# Editing a minibinder against a bacterial glutathione peroxidase

The target is a bacterial glutathione peroxidase: MSVYDYSYQSMEGKKVSLREYAGKVLVLVNTASKCGFTPQYEGLEKLYRKYRDQGLMVVGFPCNQFYQQEPGTNEEVQSFCKLRYGVTFPLSQKIEVRGENAHPLYRYLTSHTKFQGIGDKPEHQDFGKLLQKLYGKDVNDSSIKWNFTKFLIDRSGEIAGRFEPTTTPDEMEAAVKGCL

The starting minibinder is: GNDPLFRGVKTRADAALVVRLPAKFFVLEDEGMVRRIMRSARENLSEPMTEIFKELLDEARRQ

Structure prediction before any mutation:
Amino acid sequence: MSVYDYSYQSMEGKKVSLREYAGKVLVLVNTASKCGFTPQYEGLEKLYRKYRDQGLMVVGFPCNQFYQQEPGTNEEVQSFCKLRYGVTFPLSQKIEVRGENAHPLYRYLTSHTKFQGIGDKPEHQDFGKLLQKLYGKDVNDSSIKWNFTKFLIDRSGEIAGRFEPTTTPDEMEAAVKGCL
Amino acid sequence: GNDPLFRGVKTRADAALVVRLPAKFFVLEDEGMVRRIMRSARENLSEPMTEIFKELLDEARRQ
């Protein structure tokens, strides 16, 4: 069982199997347009452009579950990402990433990974307080905690890492390179 | 009233903490977002505490 057993609906309404990306390194990220972390689209696009010719693919999964920070239609989401952040990597239609109706890919990703924590940097203390308020005793379970959680998938389709929102795309670069 | 963001908010200091989190992780320039946050505050806080929260949120939005 690997990510290649899963598919997503593209913004154009086509079913895209992740097996189409076999042999590529993948970054899979749940996204939102109205989040404090939304500027990370810039770093994700930079990472994609830098390494796409070496086999990196990035796929964004818009999700409205974190305080309705992705309220627009799929068309509005795609237009926003392209016009505001110059995003050229593919986006899925909006999905759920946690709970009873989570997309099968995200059930797979979370069942095979652990929450990585957010580290001890002073600038991340307030995010830690937010997660503690939202999730309490469940803050360390494997569920997606917020927008811009990233998964790194190696060229064989195996999960190579999980990166919480506080890990920027620039901070992921060494791990991405390690999989190329 | 089941929004965990407002759980345990009893004082102005509690409300100030709760405002700081949306100010950092939400887009407060979005009027729809602000309306949703305020609706949740009204459903989860006493009327006096909701007014304190609104005052603090309005101040945060001006920064």
């Amino acid at each position: 069982m690997s990510v290649y057993d899963y598919s997503y609906q593209s913004m154009e309404g086509k079913k895209v199997s992740l097996r189409e990306y076999a042999g590529k390194v993948l970054v899979l990220v749940n996204t939102a347009s109205k989040c404090g972390f939304t500027p990370q689209y810039e770093g994700l696009e930079k990472l994609y452009r830098k390494y796409r010719d070496q086999g990196l693919m990035v796929v964004g999964f818009p999700c409205n579950q974190f305080y309705q920070q992705e309220p627009g239609t799929n068309e509005e989401v795609q237009s926003f990402c392209k016009l505001r952040y110059g995003v050229t990597f593919p986006l899925s239609q909006k999905i759920e990433v946690r709970g009873e109706n989570a997309h099968p890919l995200y059930r797979y990703l979370t069942s095979h990974t652990k929450f990585q924590g957010i580290g001890d940097k002073p600038e991340h203390q307030d995010f830690g307080k937010l997660l503690q308020k939202l999730y309490g005793k469940d803050v360390n379970d494997s569920s997606i905690k917020w927008n811009f959680t990233k998964f790194l998938i190696d060229r064989s389709g195996e999960i190579a890492g999980r990166f919480e929102p506080t890990t920027t795309p620039d901070e992921m670069e060494a791990a991405v390179k390690g999989c190329l | 009233g089941n929004d965990p963001l407002f759980r345990g908010v009893k004082t102005r200091a509690d409300a100030a903490l709760v405002v700081r989190l949306p100010a950092k992780f939400f887009v407060l320039e979005d009027e729809g977002m602000v309306r949703r946050i305020m609706r949740s505050a009204r459903e989860n806080l006493s009327e006096p505490m909701t007014e304190i929260f609104k005052e603090l949120l309005d101040e945060a939005r001006r920064q």

Every structure here is computed, and the effect of each edit is inferred from a prediction model's score for the interface, with nothing measured.

## A13E

Q: What happens when A13, in the binder's first helix, becomes glutamate?

A: Predicted affinity increases, and A13E is carried forward. Neither the alanine nor the glutamate makes steady contact with the target, so the interface offers no explanation for the gain.

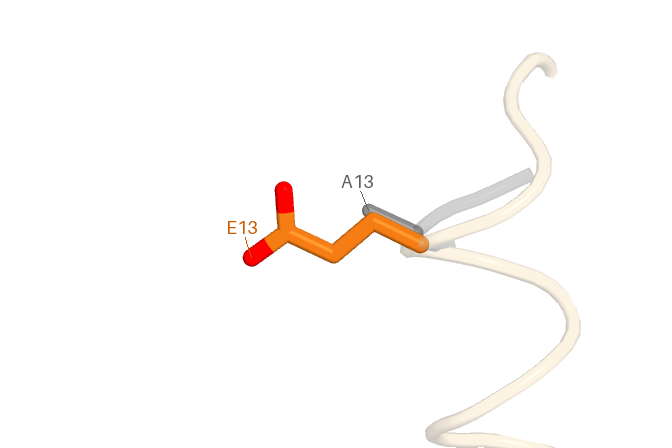
A13E has no target residue near enough to draw; in the close-ups, the old side chain is gray, the new one orange and the target's residues blue. Dashes in these pictures mark polar contacts in a single prediction; the discussion ignores those that don't recur across predictions.

## K10E

Q: Does K10E, a charge reversal in the loop before the first helix, improve on the best design so far?

A: It is expected to hurt, so K10 stays. This position also has no lasting contact with the target before or after the edit, which leaves the cause unclear. Together with A13E, it shows that simply making the binder more negative is no recipe for improvement.

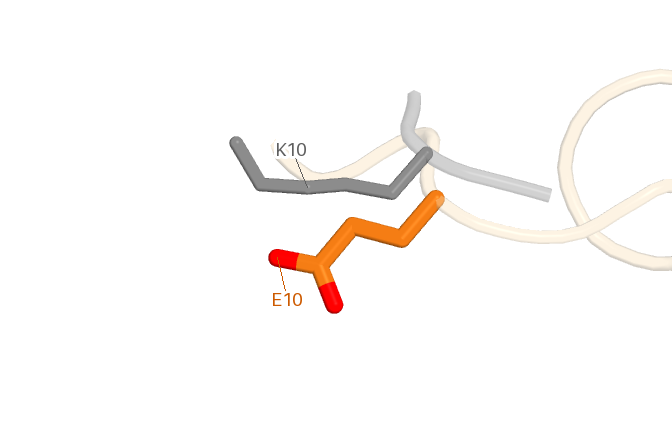
K10E, with no target residue close enough to appear.

## D3G

Q: How does the design fare with glycine in place of D3, near the binder's N-terminus?

A: Predicted affinity decreases sharply, and the edit is dropped. D3 hydrogen-bonds to the target's Y67 and rests against it. With glycine, the model can no longer place the binder reliably.

A carboxylate is a good partner for a tyrosine hydroxyl, and glycine has no side chain to offer. Glycine also makes a backbone more flexible, so the loss may reflect both a missing bond and a looser loop.

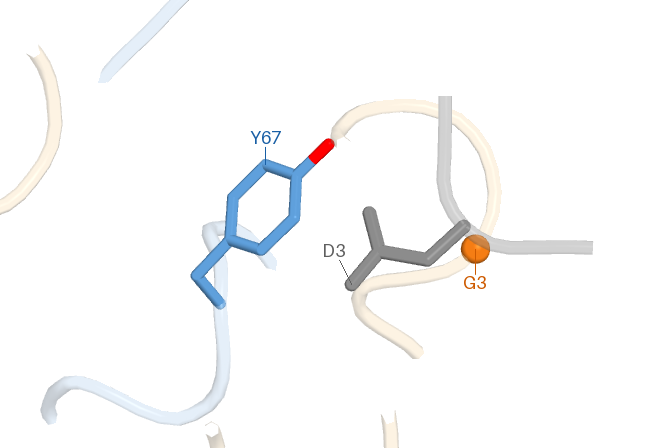
D3G beside the target's Y67.

## F26E

Q: What does glutamate do in place of F26, in the loop just after the first helix?

A: The variant is far inferior by the score, and F26 is retained. The phenylalanine lies against two aromatic target residues, Y67 and W146, while the glutamate variant has no dependable docked position. A likely reason is that those rings suit a broad, nonpolar neighbor. Glutamate covers them poorly, and its charge is costly to shield from water.

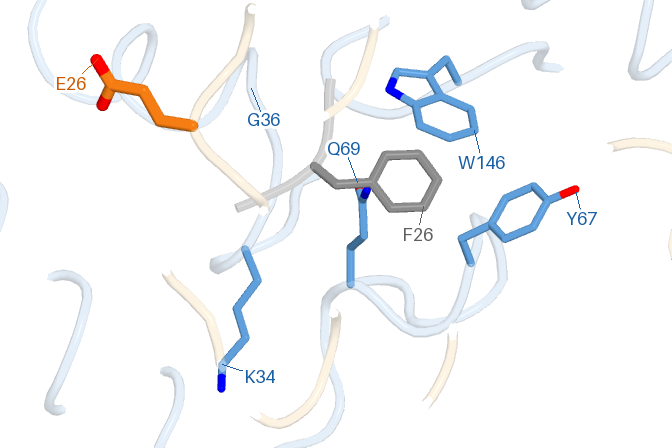
F26E laid onto the earlier design's pose, with the target's K34, G36, Y67, Q69 and W146.

## D3G + R7K + R20Q + F26M

Q: What comes of combining three loop edits, D3G, R7K and F26M, with R20Q in the first helix?

A: The combination is expected to hurt badly, and none of it is kept. Before the edits, the binder's D3 bonds to the target's Y67, R7 uses its backbone to bond to K133, R20 forms a salt bridge with D126, and F26 touches Y67 and W146. Afterward, the binder's placement is too uncertain to read contacts from.

Glutamine gives up the charge needed for the salt bridge, and methionine is nonpolar but lacks a ring. Still, D3G causes a large drop by itself, so this variant cannot tell us whether the other three edits are tolerated.

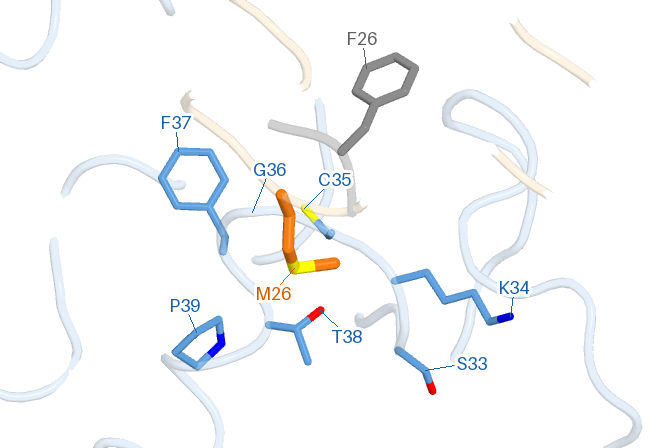
F26M laid onto the earlier design's pose, near the target's S33, K34, C35, G36, F37, T38 and P39.

## F26H

Q: Can histidine stand in for the binder's F26?

A: Predicted affinity falls steeply, so the phenylalanine stays. Its contacts with the target's Y67 and W146 give way to a complex the model cannot settle on. Histidine is aromatic, but smaller and much more polar. Read alongside F26E, this suggests that the site needs hydrophobic surface, and that having a ring is not enough.

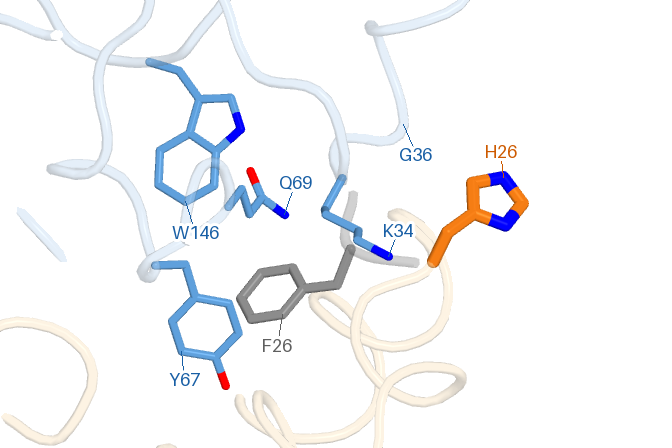
F26H among the target's K34, G36, Y67, Q69 and W146.

## R36N

Q: What is the effect of shortening R36, in the binder's second helix, to asparagine?

A: Predicted affinity is about the same, and the best design so far keeps R36. Arginine leans on the target's Q68 and hydrogen-bonds to its backbone. Asparagine loses the close packing but makes its own hydrogen bond to Q68. One polar contact seems to substitute for another, with no evident need for a positive charge.

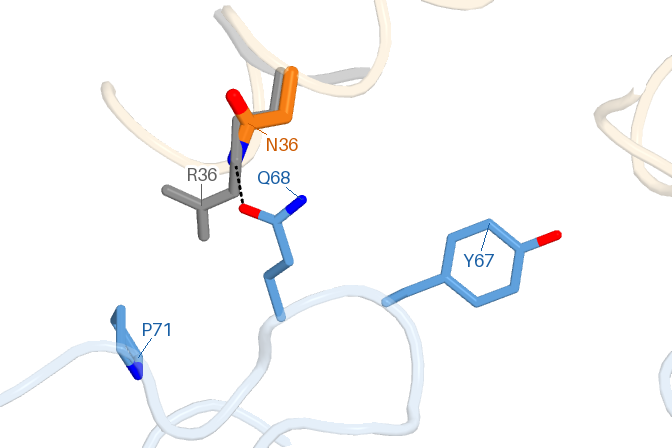
R36N with the target's Y67, Q68 and P71.

## L21F

Q: How does phenylalanine compare with leucine at position 21, in the binder's first helix?

A: It is far superior by the score, and L21F joins A13E in the best design so far. Going into this edit, L21 touches the target's D126 and L130. F21 keeps both and also reaches K129, while the binder's neighboring R20 stops packing against D126.

These target residues share one face of a helix, where L130 and the carbon chain of K129 offer nonpolar surface. A broad ring plausibly covers it more fully. Leucine also touches K129 in the starting design, so the quality of the fit may matter more than that particular contact.

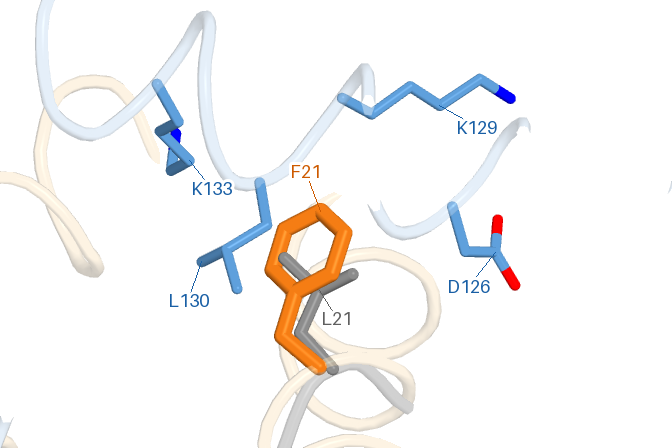
L21F against the target's D126, K129, L130 and K133.

## L5R + V27I + D30E + M33F

Q: What follows from the loop edits L5R, V27I and D30E together with M33F in the second helix?

A: Predicted affinity drops a long way, and all four are discarded. In the best design so far, the binder's L5 sits against the target's Y67 and V27 against K34 and C35. The binder's D30 forms a salt bridge with K34, and its M33 touches K34 and Q69. The variant yields no trustworthy arrangement of the two chains.

L5R puts a charge at a hydrophobic contact, and the other edits all add bulk near the target's K34. Either could be disruptive, but no single edit can be blamed.

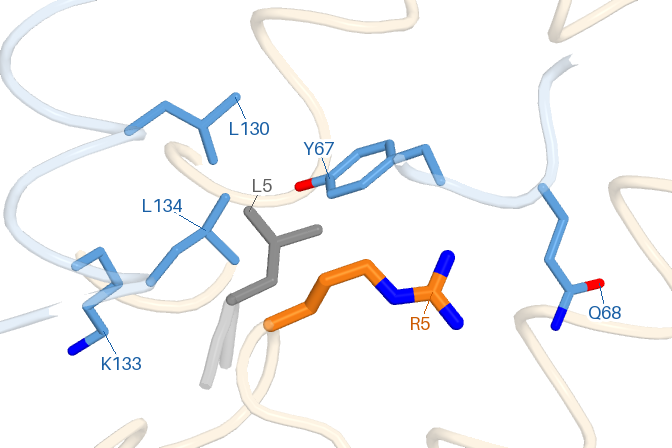
L5R with the target's Y67, Q68, L130, K133 and L134.

## F26E with F21 in place

Q: How does F26E fare now that the binder carries F21?

A: It is again expected to hurt severely and is set aside. F26 still lies against the target's Y67 and W146, and glutamate once more leaves the docking uncertain. The gain at position 21 apparently cannot make up for losing this aromatic contact.

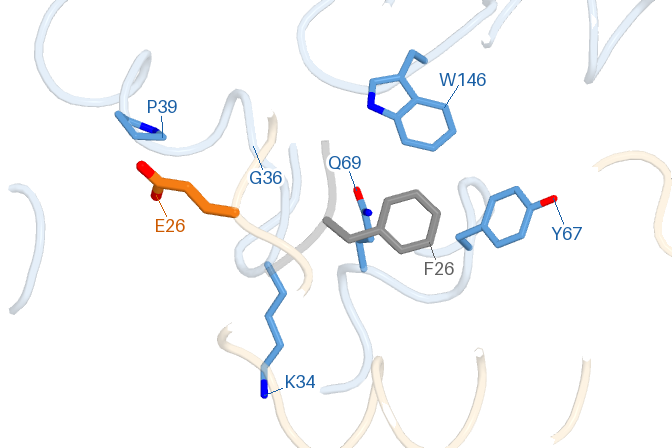
F26E laid onto the earlier design's pose, with the target's K34, G36, P39, Y67, Q69 and W146.

## N2E

Q: Does it matter if N2, at the start of the binder's opening loop, becomes glutamate?

A: The score is essentially unchanged, and N2 remains. Neither side chain engages the target steadily. The contrast with the sensitive D3 next door suggests that adjacent residues in a loop can have very different roles.

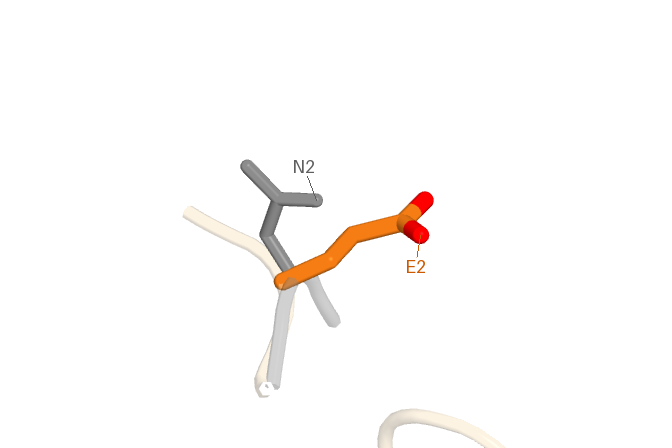
N2E, with no target residue within drawing range.

## K24R

Q: What does swapping lysine for arginine do at position 24 of the binder's first helix?

A: It leaves predicted affinity roughly level and is not adopted. K24 nestles against the target's D126 and forms a salt bridge with it. Arginine does both and adds a hydrogen bond to the backbone of the target's E123. Either positive side chain appears to serve, and the extra bond may gain little because water can satisfy the same groups.

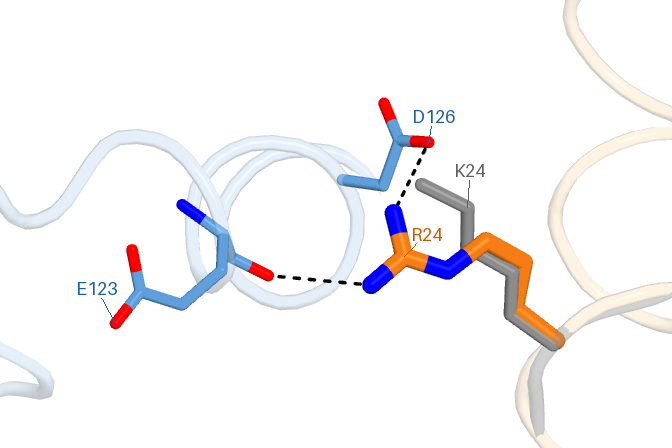
K24R with the target's E123 and D126.

## R7V + L17F + F21D + F25E

Q: Where do R7V in the opening loop and L17F, F21D and F25E in the first helix take the design?

A: The variant is much inferior by the score, and the best design so far stands. Beforehand, the binder's R7 hydrogen-bonds with the target's K133, L17 only grazes K129, and F21 covers D126, K129 and L130. The binder's F25 fits against the target's F37, D126, F127 and L130, while its backbone bonds to G36 and Q69. With the edits, the model finds no convincing way to dock the binder.

Replacing two phenylalanines with acids removes hydrophobic surface and brings negative charge close to the target's D126. That is a plausible cause, though the four edits are not separated here.

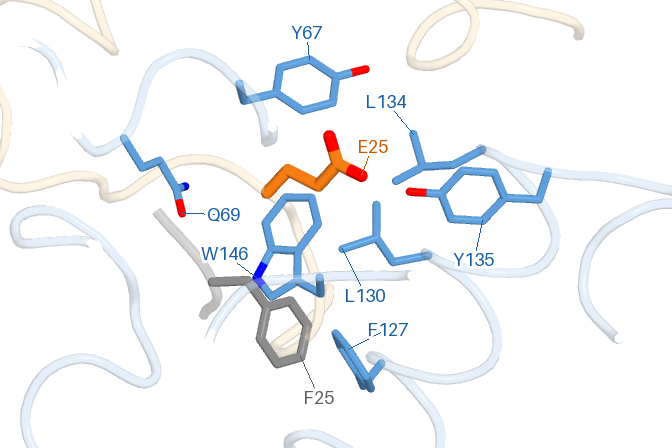
F25E laid onto the earlier design's pose, with the target's Y67, Q69, F127, L130, L134, Y135 and W146.

## L17E + V27D + E29R + E43R

Q: What happens with L17E in the first helix, V27D and E29R in the following loop, and E43R in the second helix?

A: This set is expected to help, and all four edits enter the best design so far. The binder's V27 touches the target's K34 and C35. D27 gives up C35, stays against K34 and gains a backbone-to-backbone hydrogen bond with it. The binder's M33, meanwhile, loses contact with K34.

Like the leucine before it, E17 just brushes the target's K129, and positions 29 and 43 have no steady contact in either form. The new backbone bond may contribute, as may placing acids near target lysines, but the gain belongs to the group as a whole.

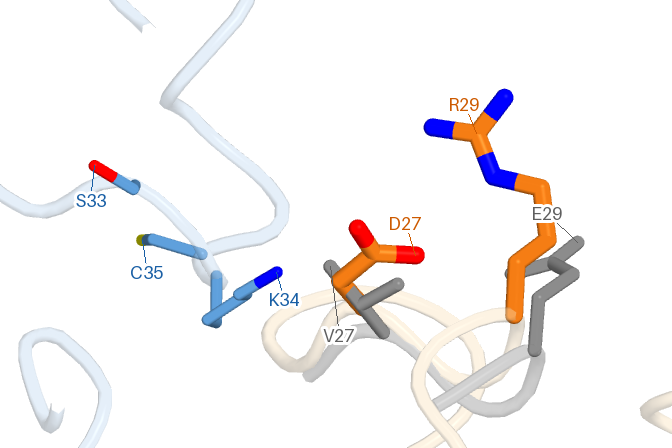
V27D and E29R with the target's S33, K34 and C35.

## F25H

Q: What is the result of putting histidine at F25, at the end of the binder's first helix?

A: Predicted affinity decreases greatly, and F25 is kept. The phenylalanine now contacts the target's F37, D126, F127, L130 and W146, and its backbone still bonds to G36 and Q69. With histidine, the binding geometry becomes uncertain.

Histidine could in principle make the same backbone bonds, so the side chain is the likely cause. This largely hydrophobic pocket seems to suit a nonpolar ring, which also fits the drop in the variant containing F25E.

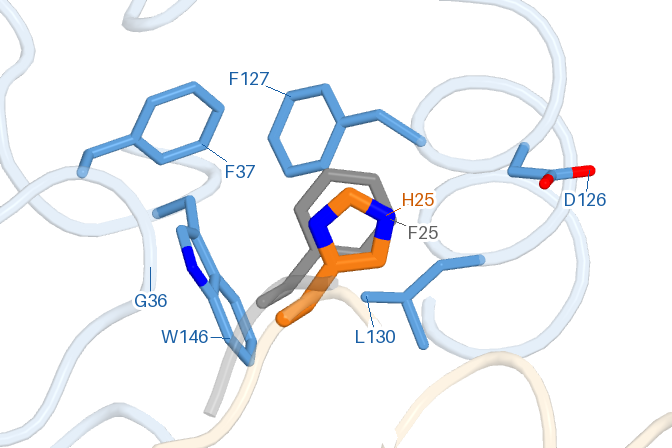
F25H among the target's G36, F37, D126, F127, L130 and W146.

## What this target wants from a binder

The best design overall carries A13E + L17E + L21F + V27D + E29R + E43R. It is far superior to the start by the score, and its interface is predicted with confidence.

Its sequence is: GNDPLFRGVKTREDAAEVVRFPAKFFDLRDEGMVRRIMRSARRNLSEPMTEIFKELLDEARRQ

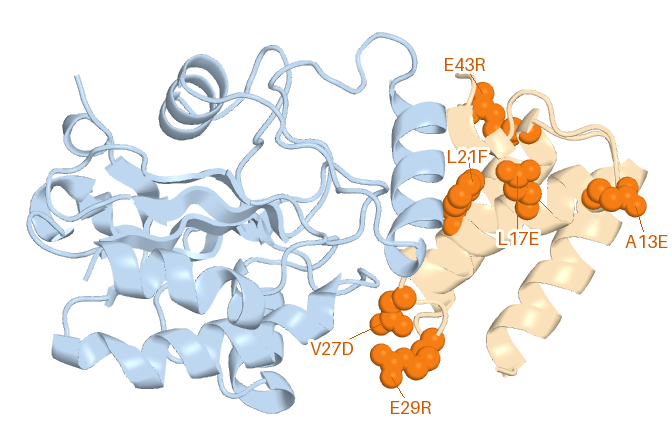
The final complex, with the target in pale blue, the binder in pale orange and the side chains that differ from the start as orange spheres.

The predictions favor a center built from three binder phenylalanines. F21 covers the target helix at D126, K129 and L130, F25 occupies the pocket formed by F37, F127, L130 and W146, and F26 lies against Y67 and W146.

Around that center, they favor keeping the binder's D3 as a hydrogen-bond partner for the target's Y67. Binder position 24 takes lysine or arginine opposite the target's D126, and position 36 takes arginine or asparagine beside Q68. The final model also pairs the binder's R20 with the target's D126, D27 and D30 with K34, R7 with K133, and the nonpolar P4, L5 and M33 with L134, Y67 and Q69 respectively, though none of these is tested alone.

The predictions argue against histidine at binder positions 25 and 26, glutamate at 26, glycine at 3 and, for reasons the contacts do not reveal, glutamate at 10. More broadly, they favor keeping the center large and nonpolar, with charged side chains at its edges.